Client: Which surface of the target does the binder cover?

Consultant: The target is a Crp/Fnr family transcriptional regulator from Dehalobacter sp. CF. The binder, a 64-residue minibinder, lays two helices over a largely hydrophobic helical stretch and its neighbouring strands and loops. All structures and outcomes here are computed, not measured.

Client: These are the sequences.

Target: MKDLEIFQALIEEEKTQVIRLARGKQYRKGESLFAEGDPAETIYLVKGGKVLLYKISEDGKELSLDILQENDIFGENTILENTCHTMYAKALENVFVCTCTQKDFNSLLINPIVAFKVISYLSEKLNNYTQQAAVMAFQDNVLNELKHEGVIMIN

Starting binder: SREELERALRRLVRQIDPALPVAERRLRGLGREGDVPQRSIAEYVVEQLEAARAAAQLIRKMSQ

This is the structural model for those sequences.
Amino acid sequence: MKDLEIFQALIEEEKTQVIRLARGKQYRKGESLFAEGDPAETIYLVKGGKVLLYKISEDGKELSLDILQENDIFGENTILENTCHTMYAKALENVFVCTCTQKDFNSLLINPIVAFKVISYLSEKLNNYTQQAAVMAFQDNVLNELKHEGVIMIN
Amino acid sequence: SREELERALRRLVRQIDPALPVAERRLRGLGREGDVPQRSIAEYVVEQLEAARAAAQLIRKMSQ
Repeated sequence: MKDLEIFQALIEEEKTQVIRLARGKQYRKGESLFAEGDPAETIYLVKGGKVLLYKISEDGKELSLDILQENDIFGENTILENTCHTMYAKALENVFVCTCTQKDFNSLLINPIVAFKVISYLSEKLNNYTQQAAVMAFQDNVLNELKHEGVIMIN
Repeated sequence: SREELERALRRLVRQIDPALPVAERRLRGLGREGDVPQRSIAEYVVEQLEAARAAAQLIRKMSQ
């Protein structure tokens, strides 16, 4: 069985603890993992396949936000107790995940090896988001400069 | 090791601190009248940064 990155450095006793806390789940293409408004009590760890995170606009259009794949952790908005999912998740292909409760996942963070891997994962994931935020600011400046010079008409 | 965890935690916080105000400013600039896909992406980015900050705070508390 392929280990998730956050567990790769654990000894066998620690891996046994993870197995006891986690449940494997499979989803077929198009199946929902969760919907906006569902209680956010489950952390998902992708072992295989691709998961789409999306929102549905008021006019019914799907707005894709992210595509998750092997080793991604999601549902992490559930780190704060008593929250609900703010978006939808569905399988884009056959998907295999590990799930555990928020409380059980937080208990695994007591192990500094797991905590280090989770922090490292978040740092890598946020590189994309911080670059995305910088790109948004750069695009706005470029668009404003072009509008000022009359090169383009927006809308 | 604990030292490695603390360094990683500091690095993560240093990534979040400058990025979050930028993302929040972008979201406010779009307002309710902004393009719905752009606003939804900006909201998602803010949410991911806030969740990472919460995770960092939890892990810091647990490592005391």

Each variant modifies the incumbent, the best binder so far. What about E4V with Q15H? E4 rests on target F116, and Q15 hydrogen-bonds to target S123 and N127.

Consultant: That variant is predicted to bind far worse. V4 still touches F116, but H15 finds no steady partner. The lost hydrogen bonds may be responsible, though neither substitution is isolated.

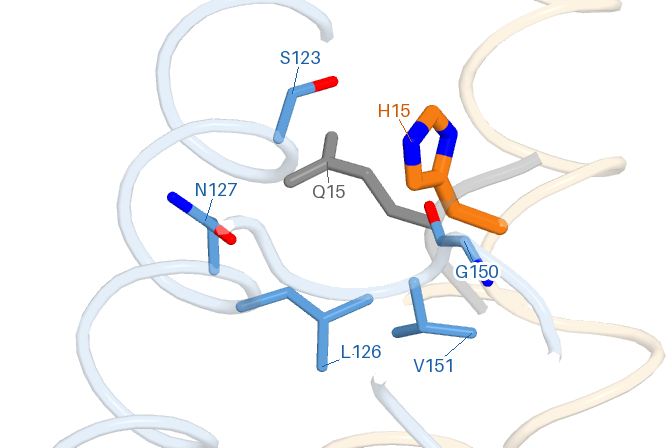
Q15H, with the old side chain gray, the new one orange, and target residues, including S123 and N127, blue. Here and below, any dashes link polar atoms that lie close in one sampled model; the text goes by what most predictions agree on, which may be fewer bonds.

Client: And R26L with Q48K? R26 touches target M136 and forms a salt bridge with D140; Q48 lies against target Y129.

Consultant: Together they are predicted to weaken binding. L26 contacts target V142 instead, while K48 keeps Y129 and pairs with target E76. The new salt bridge may not compensate for losing arginine's contacts.

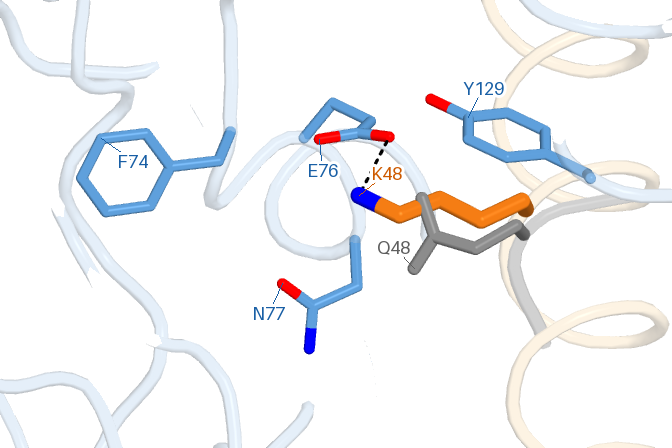
Q48K near target E76, N77 and Y129.

Client: E47 has a salt bridge to target K55 and a hydrogen bond to T86. What does E47N do?

Consultant: Predicted binding hardly moves, so the incumbent stays. The shorter, neutral N47 only grazes target E76 and T86, suggesting the original bonds contribute little.

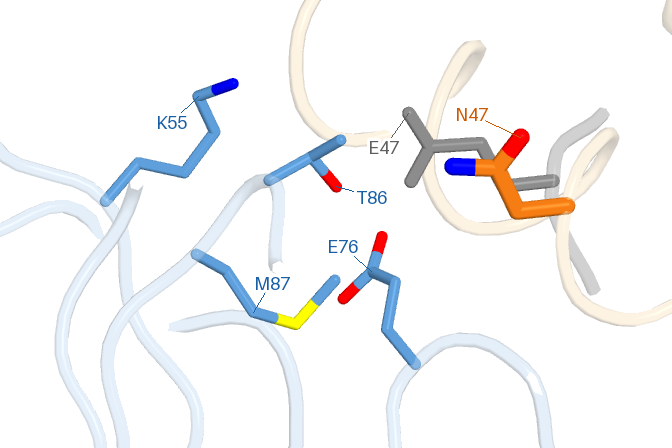
E47N beside target K55, E76 and T86.

Client: L12 sits against target I119, L122 and S123. How does L12D fare?

Consultant: It is predicted to weaken binding greatly. No reliable bound arrangement emerges, probably because burying a charge among hydrophobic side chains is costly.

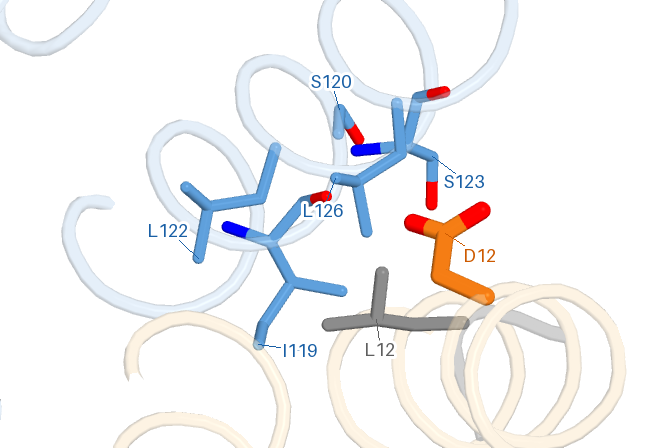
L12D, laid onto the earlier design's pose, with target I119, L122 and S123.

Client: What about L9M, where leucine touches target I119?

Consultant: Binding is predicted to stay about the same. Methionine keeps that contact, so either hydrophobic side chain seems adequate.

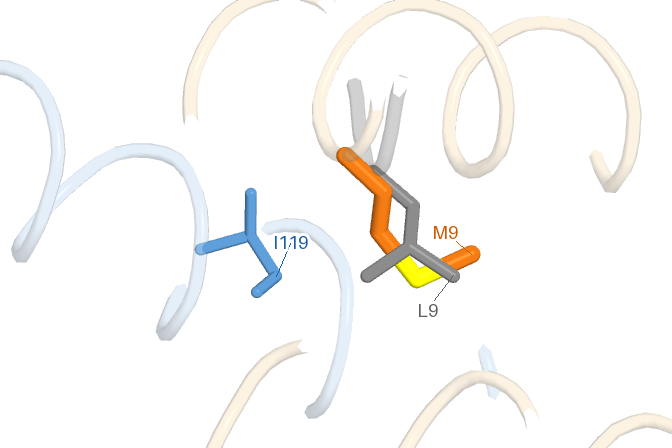
L9M next to target I119.

Client: And Q48I, replacing the glutamine against target Y129?

Consultant: This variant is predicted to bind worse. I48 touches both Y129 and target L126, but binder R26 loses its salt bridge. Possibly this position prefers a flexible, polar-tipped side chain to a branched one.

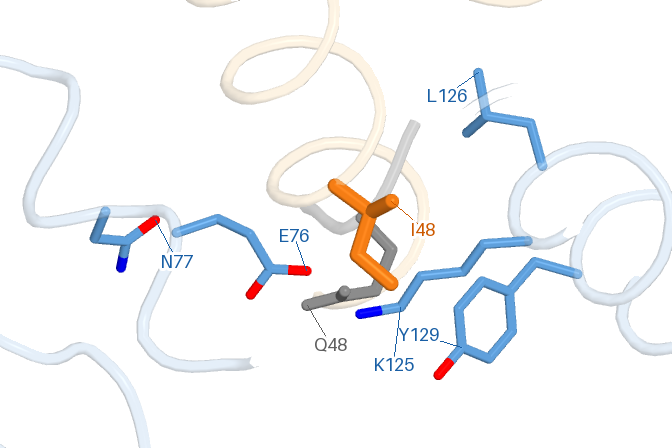
Q48I among target E76, N77, L126 and Y129.

Client: How about L5I with L49T? L5 contacts target P112, A115 and F116; L49 contacts target L126.

Consultant: The pair is predicted to weaken binding sharply, leaving no dependable placement. Threonine may cover L126 poorly, and both replacements branch near the backbone, which helices tend to disfavor. Their effects cannot be separated here.

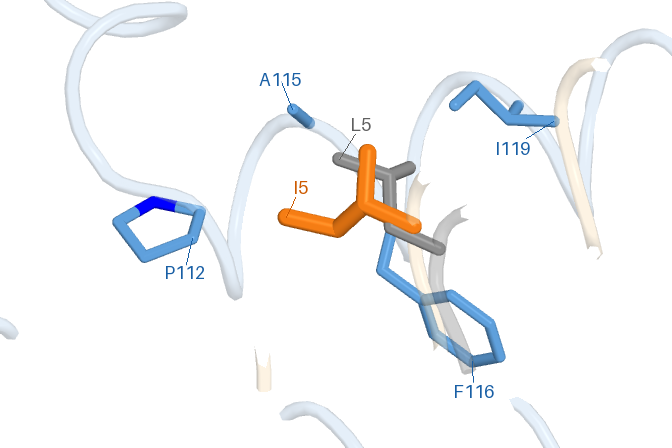
L5I with target P112, A115, F116 and I119.

Client: Binder A52 touches target L126, and L58 touches target N106. What follows from A52L with L58M?

Consultant: Much worse predicted binding. The model cannot place the binder confidently. Leucine may crowd a space suited to alanine, although L58M could contribute.

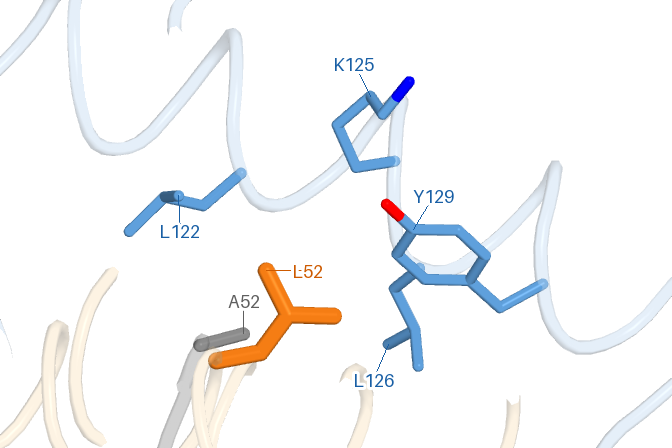
A52L near target L122, L126 and Y129.

Client: And A52D alone, at that contact with target L126?

Consultant: It too is predicted to bind far worse, without a trustworthy pose. Aspartate adds bulk and charge against a hydrophobic surface; limited room would fit both results at this position.

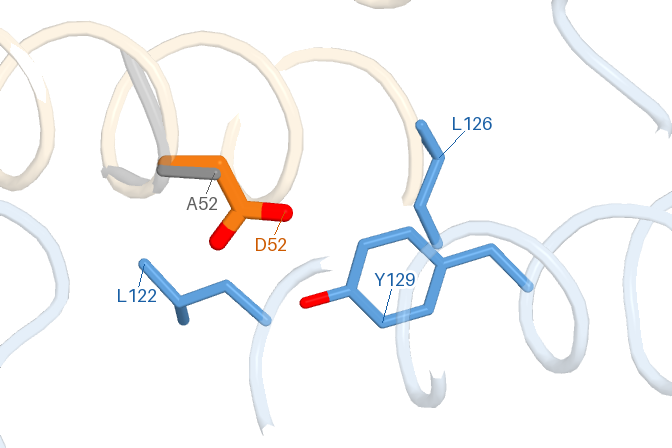
A52D facing target L122, L126 and Y129.

Client: What about Q15R with Y44F? Q15 bonds to target S123 and N127. Y44 contacts target L53, L65 and M87, and hydrogen-bonds to D66 and Y129.

Consultant: The combination is predicted to weaken binding. R15 retains only the N127 bond. F44 keeps most of the packing but, lacking a hydroxyl, neither hydrogen bond. Either loss could matter.

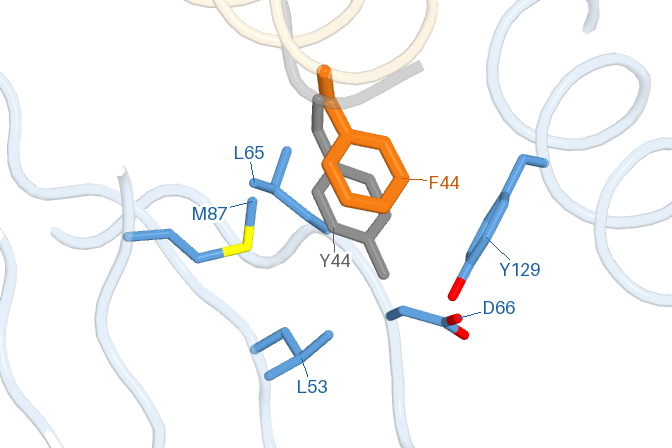
Y44F among target L53, L65, D66, M87 and Y129.

Client: Binder S63 has no steady target contact. What does S63H do?

Consultant: It is predicted to strengthen binding, and this variant becomes the incumbent. H63 hydrogen-bonds to the backbone of target L109 and rests against I110, P112 and A115. The larger ring probably anchors the helix end where serine falls short.

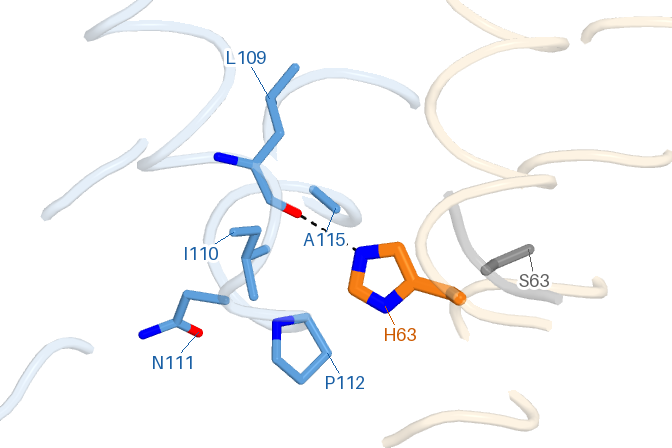
S63H beside target L109, I110, P112 and A115.

Client: And adding L30Y with Y44F? L30 has no steady target partner; Y44 contacts target L53, L65, M87 and Y129 and bonds to D66.

Consultant: This variant is predicted to bind better and takes over as incumbent, carrying both substitutions and S63H. Y30 hydrogen-bonds to target D140, while F44 keeps L65, M87 and Y129. The new bond may explain the gain, but is not isolated. Y44's hydroxyl looks dispensable, casting suspicion on Q15R earlier.

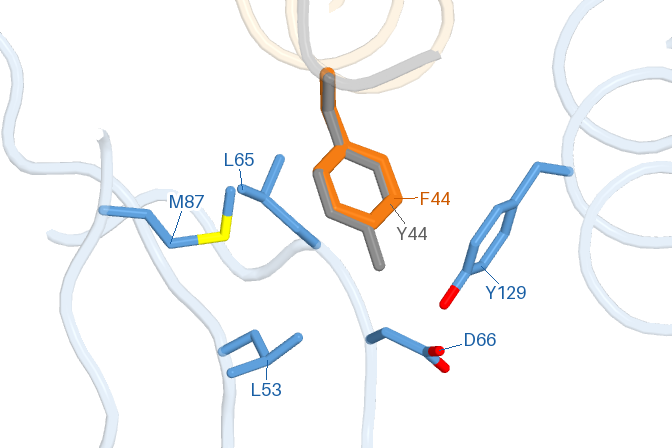
Y44F in this variant, with target L65, D66, M87 and Y129.

Client: Q48 still lies against target Y129. How does Q48K fare alone?

Consultant: Predicted binding is essentially unchanged. Lysine's long chain preserves that contact. This points toward R26L in the earlier pairing, though the background differs.

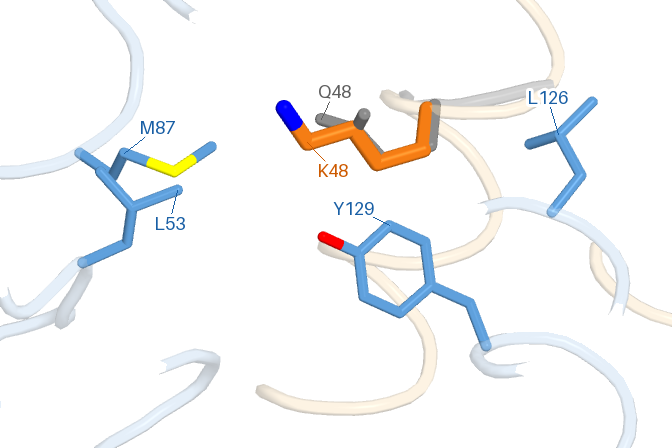
Q48K near target M87, L126 and Y129.

Client: Binder A55 only brushes target I79 and L122. What about A55I?

Consultant: It is predicted to bind about as well as the incumbent. I55 packs against both, plus target E76 and F105. There seems to be room, but the contacts do not explain why filling it brings no gain.

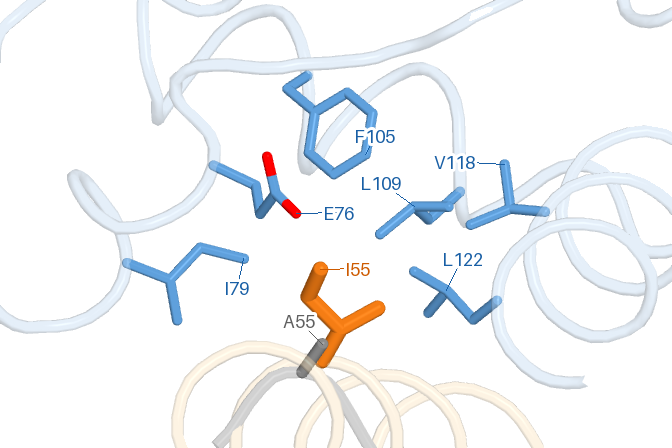
A55I among target E76, I79, F105 and L122.

Client: And Q48K with A55I, replacing the contact with target Y129 and the light touch on I79 and L122?

Consultant: Again, predicted binding holds level. K48 keeps Y129 and pairs with target E76; I55 contacts E76, I79 and L122. Binder E47 loses its salt bridge, perhaps offsetting these additions. Neither substitution is kept.

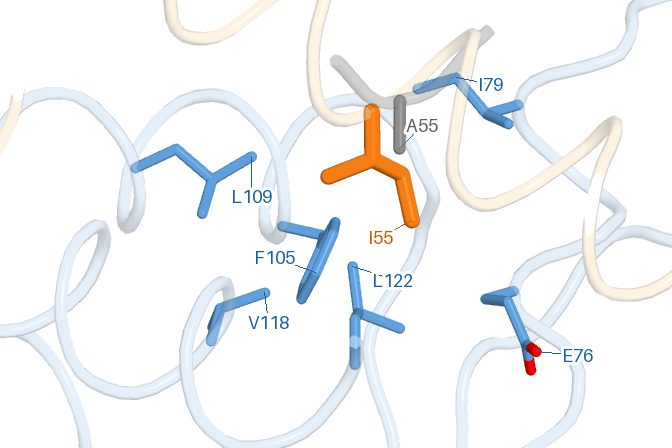
A55I in the paired variant, with target E76, I79 and L122.

Client: What about L5I alone, where leucine meets target P112, A115 and F116?

Consultant: No real change in binding is predicted. I5 retains those contacts and adds target I119. That makes L49T the likelier cause of the earlier drop, albeit in another background.

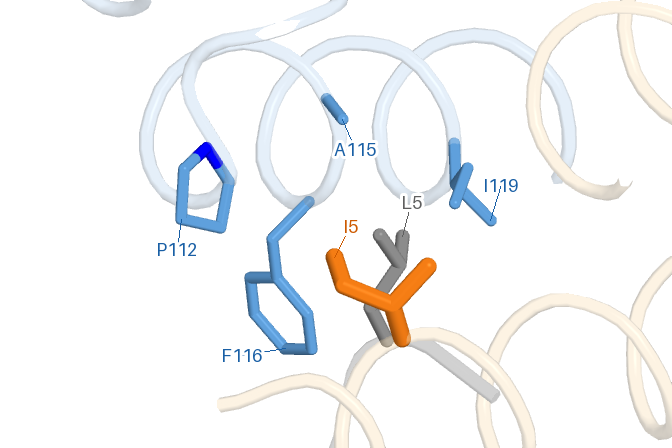
L5I against target P112, A115, F116 and I119.

Client: Binder M62 touches target N106 and L109. How does M62L compare?

Consultant: The variant is predicted to bind similarly, so the incumbent remains. L62 keeps L109 and trades N106 for target I110, apparently an even exchange.

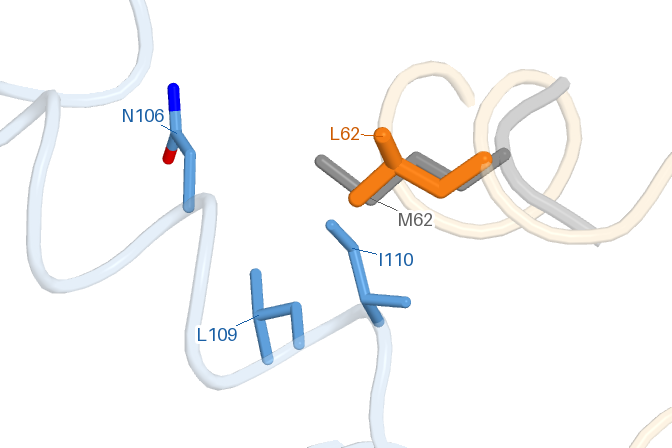
M62L beside target N106, L109 and I110.

Client: Which design is best overall?

Consultant: The one carrying L30Y, Y44F and S63H. It is predicted to bind far better than the start, with a confidently modelled interface.

Its sequence is: SREELERALRRLVRQIDPALPVAERRLRGYGREGDVPQRSIAEFVVEQLEAARAAAQLIRKMHQ

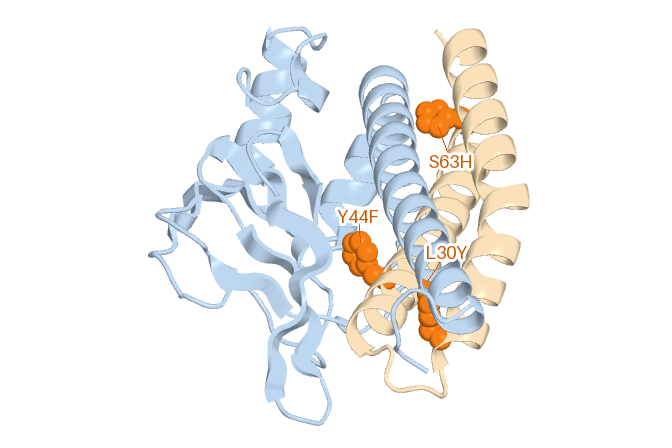
The final complex, with the target pale blue, the binder pale orange, and side chains differing from the start as orange spheres.

Client: So what does this target want from a binder?

Consultant: The predictions favor hydrophobic side chains along its helical stretch: binder L5, L9, L12 and I59 around target F116 and I119, and binder I16, L49 and a small A52 over target L126. An aromatic ring at binder position 44 covers target L65, M87 and Y129, apparently without needing a hydroxyl.

Around that core, they favor binder H63 reaching target L109's backbone, and probably Y30 bonding to target D140 and Q15 to target S123. Binder position 48 accepts glutamine or lysine, while 5, 9, 47, 55 and 62 tolerate the alternatives tried, without gain.

They argue against aspartate at binder positions 12 and 52 and isoleucine at 48. Less certainly, since these come from paired substitutions, they disfavor leucine at 52, threonine at 49, and replacing Q15 or R26.